User: My target is a nitroreductase family deazaflavin-dependent oxidoreductase from Chloroflexota: MTDEIGEQLAGWGIAVRIETRGRVSGRPVAVAVGFIEESDGSLLVAAGDPNAGWARNLEADPGCRVTVGDRSWDAVAEPLDGREAARAVTGLILRYGTPAERLGRGPAFRLHPAGDGEVESGHESGV

My starting nanobody is: QVQLQESGGGLVQAGGSLRLSCKASGIIFRRYFMTWYRQAPGKERELVALITIEGKIYTVDSVKGRFTISRDNVQNTVYLEMNNLKPEDTAVYYCNALVVMIGLQYWGQGTQVTVSS

How does it sit?

Expert: The structures and binding effects described here are all computed, not measured. Numbering runs sequentially along each chain, without an antibody scheme.

The binder's framework residues Tyr37, Leu47 and Val60, with Leu50 and Tyr58 of CDR2, cover a hydrophobic patch formed by target Ile5, Trp12 and Ile14. Phe33 of CDR1 bridges target Ile14 and Tyr96, while CDR3 lies against target Leu92, Tyr96, Thr98 and Pro99, among others. Each step builds on the best design so far, the parent sequence.

User: What does I53L+Y58V+T59P do?

Expert: Binder Ile53 rests on target Arg95, Tyr58 covers target Trp12 and Ile14, and Thr59 grazes that tryptophan. The variant ranks lower. Leu53 adds target Tyr96 and Val58 keeps both partners, but binder Leu47, Leu50 and Val60 lose packing on the hydrophobic patch, which may explain the drop.

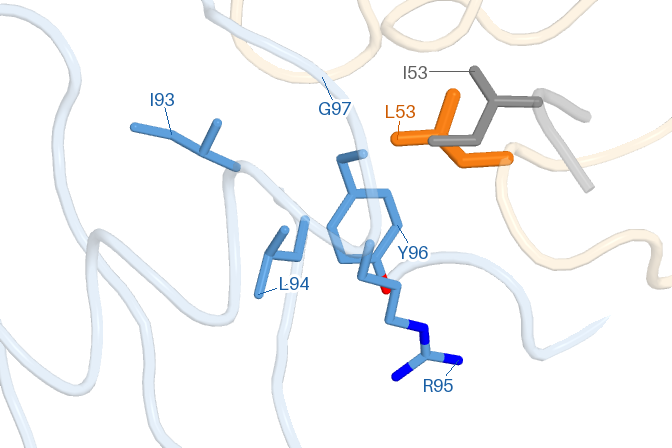
I53L near target Arg95 and Tyr96, with the old side chain gray, the new one orange and target residues blue. Each close-up shows one of several predicted models, with close polar atoms joined by dashes; the discussion ignores those that don't recur across predictions.

User: And V99H?

Expert: Binder Val99 lies against target Thr98 and Pro99. The predicted effect is negative. Histidine keeps both contacts and binder Arg31 gains target Thr98, but binder Ile102 leaves target Arg102. A polar ring with no hydrogen bond to the target may be a poor trade.

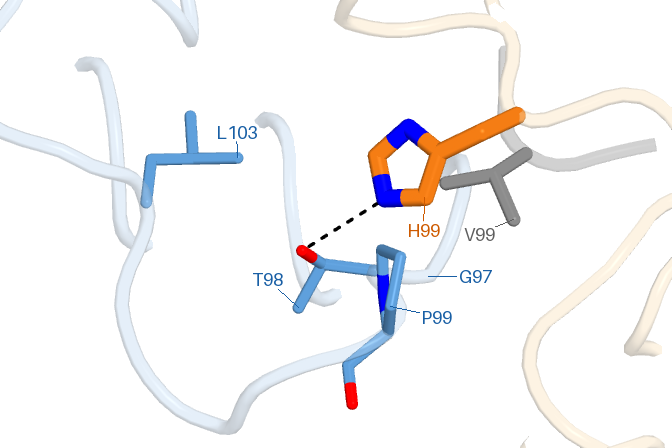
V99H beside target Thr98 and Pro99.

User: What about R31Y+L50I+G103N?

Expert: Binder Arg31 skims target Tyr96 through Thr98, Leu50 contacts target Trp12, and Gly103 brushes target Met1. The ranking is essentially unchanged, so the parent sequence stays. Asn103 settles against target Met1, while the other two mutations preserve the old contacts.

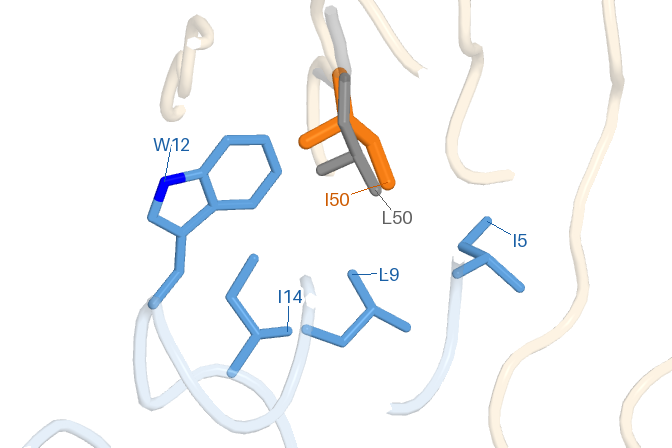
L50I near target Trp12 and Ile14.

User: How does F33L+I53N+Y58F fare?

Expert: Binder Phe33 touches target Ile14 and Tyr96, Ile53 meets target Arg95, and Tyr58 covers target Trp12 and Ile14. The modelled interface deteriorates sharply. Phe58 retains its partners, but Leu33 and Asn53 hardly reach theirs, and binder Leu50 loses target Trp12. Reduced nonpolar packing is a likely cause.

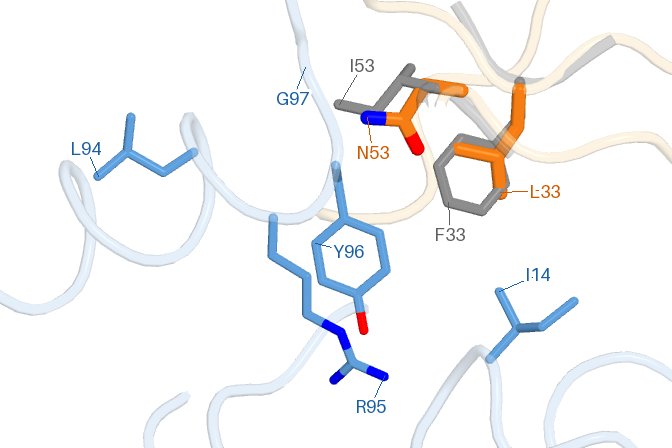
F33L+I53N near target Ile14, Arg95 and Tyr96.

User: And R31L+Y58I+V99I?

Expert: Binder Arg31 skims target Tyr96 through Thr98, Tyr58 covers target Trp12 and Ile14, and Val99 meets target Thr98 and Pro99. The predicted effect is neutral, and nothing is kept. Ile99 adds target Gly97 and binder Met101 gains target Ile93, perhaps offsetting packing lost by binder Leu47, Leu50 and Val60.

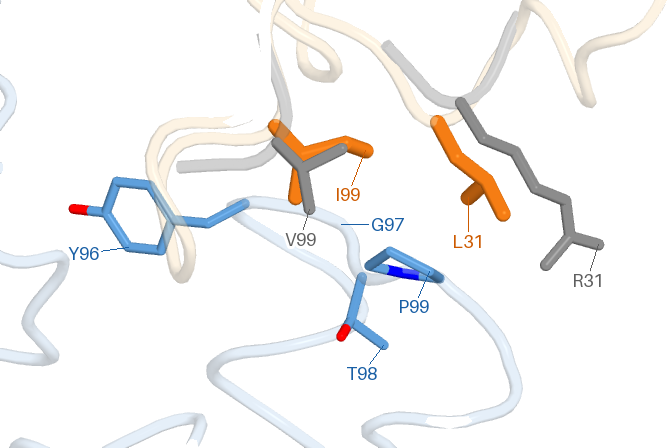
R31L+V99I along target Tyr96 through Pro99.

User: What about G103N alone?

Expert: Binder Gly103 only brushes target Met1. This variant outperforms the start in silico and becomes the parent sequence. Asparagine rests against that methionine, plausibly supplying surface that glycine lacks. Its earlier companions, R31Y and L50I, may have masked the benefit.

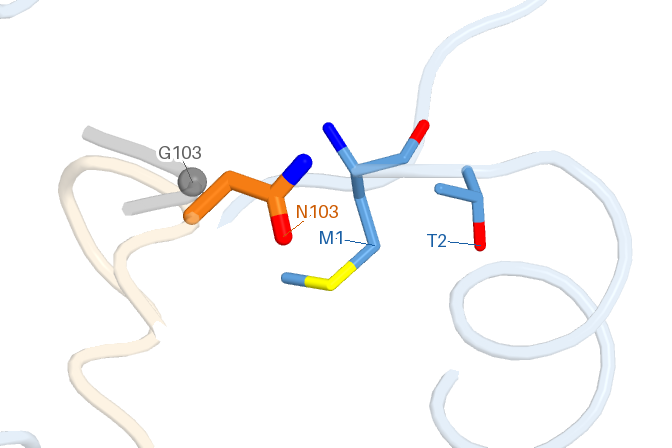
G103N beside target Met1 and Thr2.

User: What follows from V99H+M101L+L104R?

Expert: Binder Val99 touches target Thr98 and Pro99, Met101 meets target Leu92 and Leu103, and Leu104 rests on target Pro99. The step is predicted to stabilize the complex, and all three mutations carry forward. His99 hydrogen-bonds to the backbone of target Gly97 and Thr98, Leu101 nestles against target Leu92, Ile93 and Tyr96, and Arg104 forms a salt bridge with target Glu101. Since V99H alone ranks lower, its new neighbours may help position the ring, though no single mutation can take the credit.

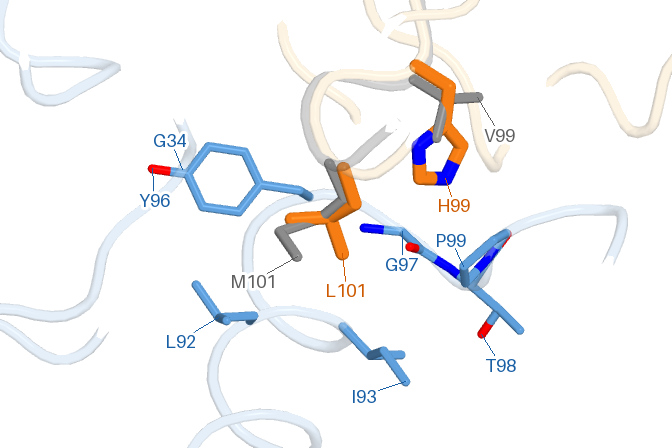
V99H+M101L near target Leu92, Ile93 and Tyr96 through Pro99.

User: And F33T+Y58W+L98Y?

Expert: Binder Phe33 bridges target Ile14 and Tyr96, Tyr58 covers target Trp12 and Ile14, and Leu98 touches target Met1 and Ile5. The variant underperforms in silico. The binder shifts, with Trp58 meeting target Gln8 and Trp12, and Tyr98 hydrogen-bonding to target Asp3. Thr33 loses the bridge, and the new contacts apparently fail to compensate.

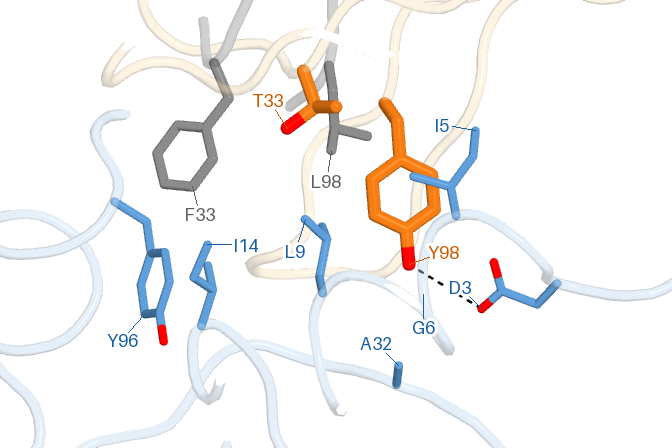
F33T+L98Y near target Asp3, Ile5 and Leu9.

User: What does Y58M+L101I do?

Expert: Binder Tyr58 lies on target Trp12 and Ile14, and Leu101 on target Leu92, Ile93 and Tyr96. The pair ranks far lower. No reliable placement emerges, so contacts cannot explain the loss.

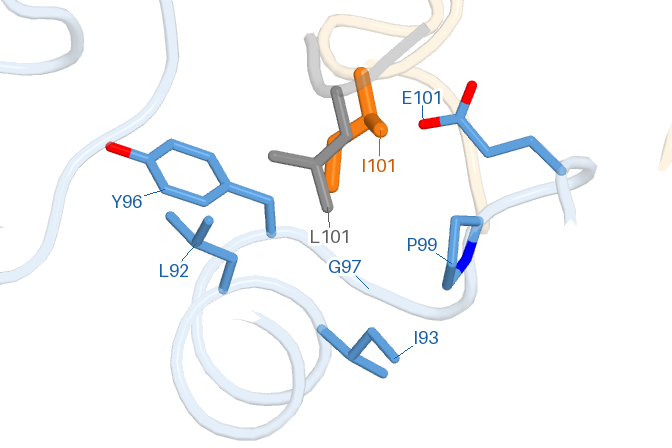
L101I near target Leu92, Ile93 and Tyr96.

User: And I28T?

Expert: Binder Ile28 has no lasting contact with the target. The ranking holds about level, and the mutation is not kept. Threonine makes no lasting contact either, probably because the position lies outside the interface.

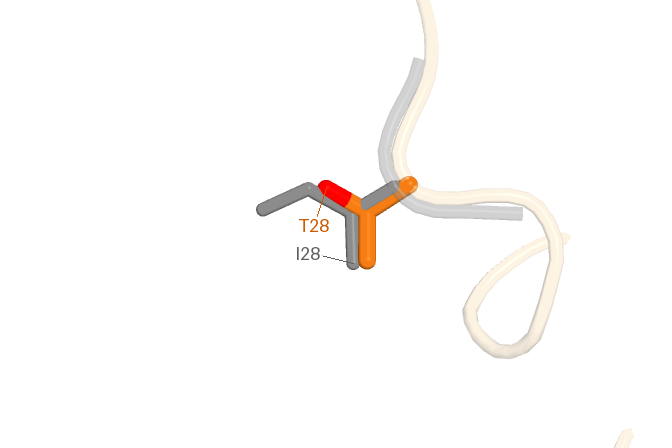
I28T, with no target residue close enough to draw.

User: What about R31N+K56E?

Expert: Binder Arg31 now leans on target Thr98, while Lys56 in CDR2 has no regular partner. The modelled interface improves, and both mutations join the parent sequence. Asn31 keeps the packing and adds a hydrogen bond to that threonine's backbone, although binder Phe33 loses target Ile14. The bond is a plausible reason, but Glu56, despite lacking a partner, could contribute through charge.

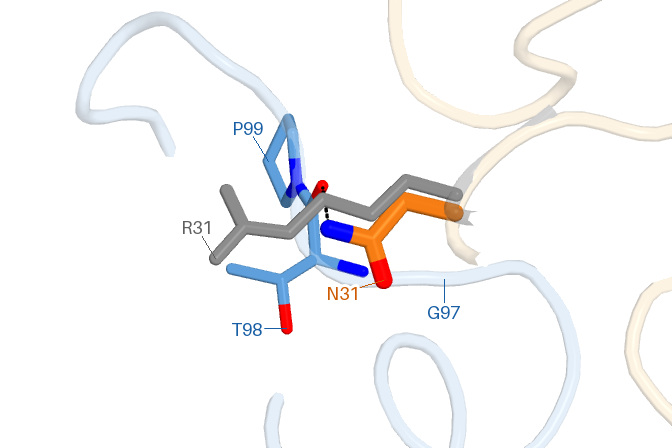
R31N beside target Gly97, Thr98 and Pro99.

User: How does F33M+I53F+Y58H fare?

Expert: Binder Phe33 touches target Tyr96, Ile53 meets target Arg95 and Tyr96, and Tyr58 covers target Trp12 and Ile14. The predicted effect is strongly negative. Met33 moves to target Ile5 and Leu9, Phe53 loses target Arg95, and His58 trades target Ile14 for Gln8. Binder Asn31 and His99 each lose an interaction with target Thr98, suggesting that the disruption spreads.

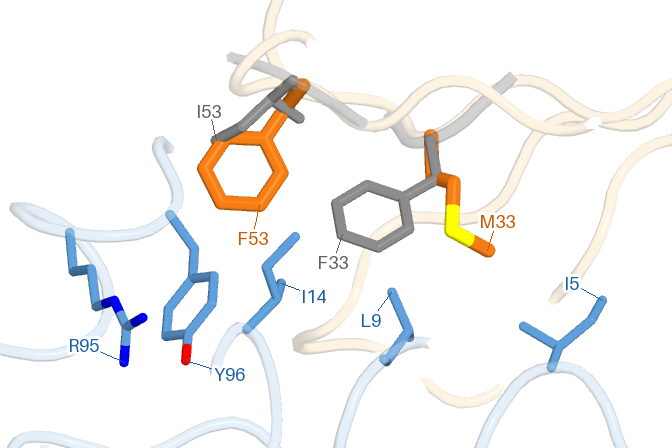
F33M+I53F near target Ile5, Leu9 and Tyr96, with the old binder laid onto the new pose.

User: And Y58I alone?

Expert: Binder Tyr58 sits against target Trp12 and Ile14. The mutation is predicted to destabilize the complex greatly. Isoleucine touches both, yet binder Leu50 loses target Trp12, even as Phe33 regains target Ile14. The tyrosine may support neighbouring packing. Context seems to matter, since Y58I also appears in an earlier neutral combination.

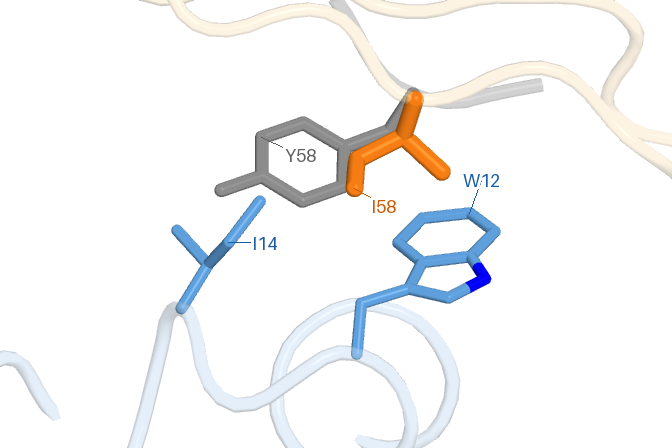
Y58I beside target Trp12 and Ile14.

User: What about F33K+E54I?

Expert: Binder Phe33 rests on target Tyr96, and Glu54 grazes target Leu94. The variant underperforms badly in silico. Its placement is uncertain. Putting a charge into a hydrophobic site may be costly, though the two mutations cannot be separated.

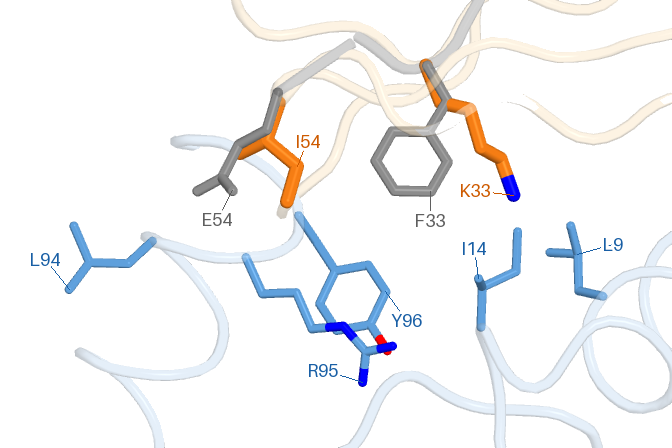
F33K+E54I near target Leu94 and Tyr96, laid onto the earlier design's pose.

User: And L50D+L101G+N103Y?

Expert: Binder Leu50 contacts target Trp12 and Ile14, Leu101 meets target Leu92, Ile93 and Tyr96, and Asn103 touches target Met1. This step ranks much lower. There is no dependable pose to inspect, but replacing two leucines with a charge and a gap probably undermines both hydrophobic patches.

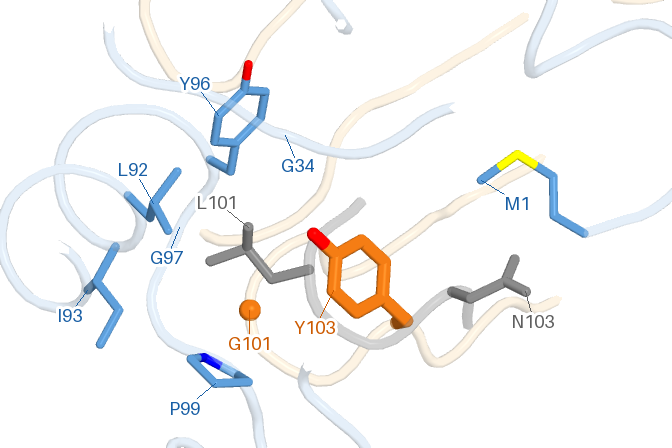
L101G+N103Y near target Met1, Leu92 and Tyr96, laid onto the earlier design's pose.

User: What does L50Y do?

Expert: Binder Leu50 fits against target Trp12 and Ile14. The predicted effect is large and negative. The binder finds no convincing position, possibly because tyrosine is too bulky here.

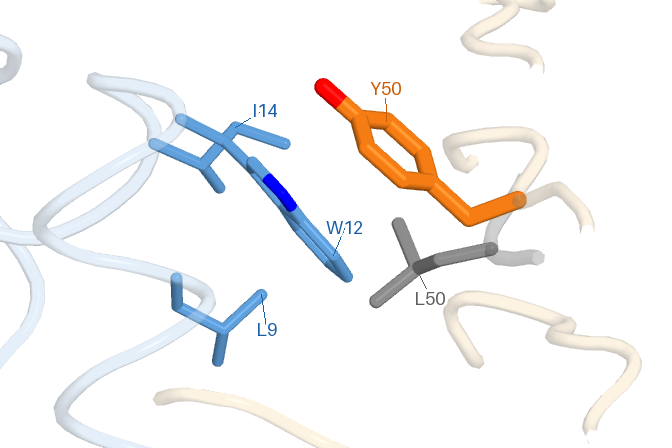
L50Y near target Leu9, Trp12 and Ile14.

User: And F33Y?

Expert: Binder Phe33 lies against target Tyr96. The variant ranks about the same, so the parent sequence stands. Tyrosine keeps that contact, reaches target Ile14 and hydrogen-bonds to the backbone of target Arg95. The cost of stripping water from its hydroxyl may cancel the gain.

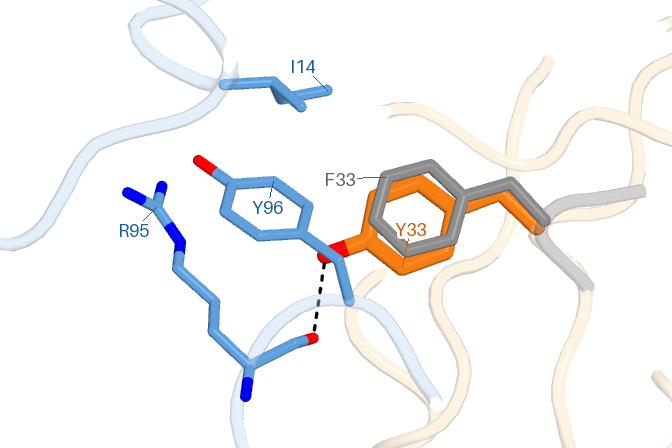
F33Y beside target Ile14, Arg95 and Tyr96.

User: Which design is best overall?

Expert: The one carrying R31N+K56E+V99H+M101L+G103N+L104R, which ranks far higher than the start and has a confidently predicted interface: QVQLQESGGGLVQAGGSLRLSCKASGIIFRNYFMTWYRQAPGKERELVALITIEGEIYTVDSVKGRFTISRDNVQNTVYLEMNNLKPEDTAVYYCNALHVLINRQYWGQGTQVTVSS

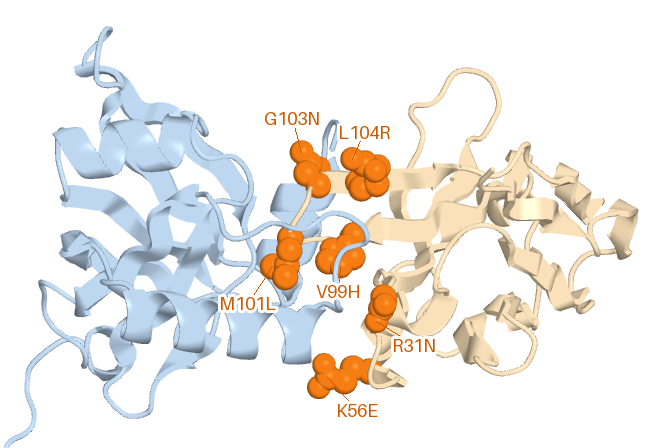
The final complex, with the target pale blue, the binder pale orange and side chains that differ from the start as orange spheres.

User: What does this target want from a binder?

Expert: The predictions favor hydrophobic packing with polar contacts alongside. Binder Leu47, Leu50, Tyr58 and Val60 cover the patch around target Trp12. An aromatic ring at binder position 33, with aliphatic Ile53, Val100 and Leu101, surrounds target Tyr96. Binder Asn31 and His99 hydrogen-bond to the target's loop backbone around Thr98, and Arg104 pairs with target Glu101, though these three are favored only as parts of combinations. Binder Asn103, against target Met1, helps on its own.

The predictions argue against a bulky ring at binder position 50 and against replacing Tyr58. Less certainly, because the mutations come in groups, they also disfavor a charge at position 50, losing the ring at position 33, and replacing Leu101 with glycine or isoleucine.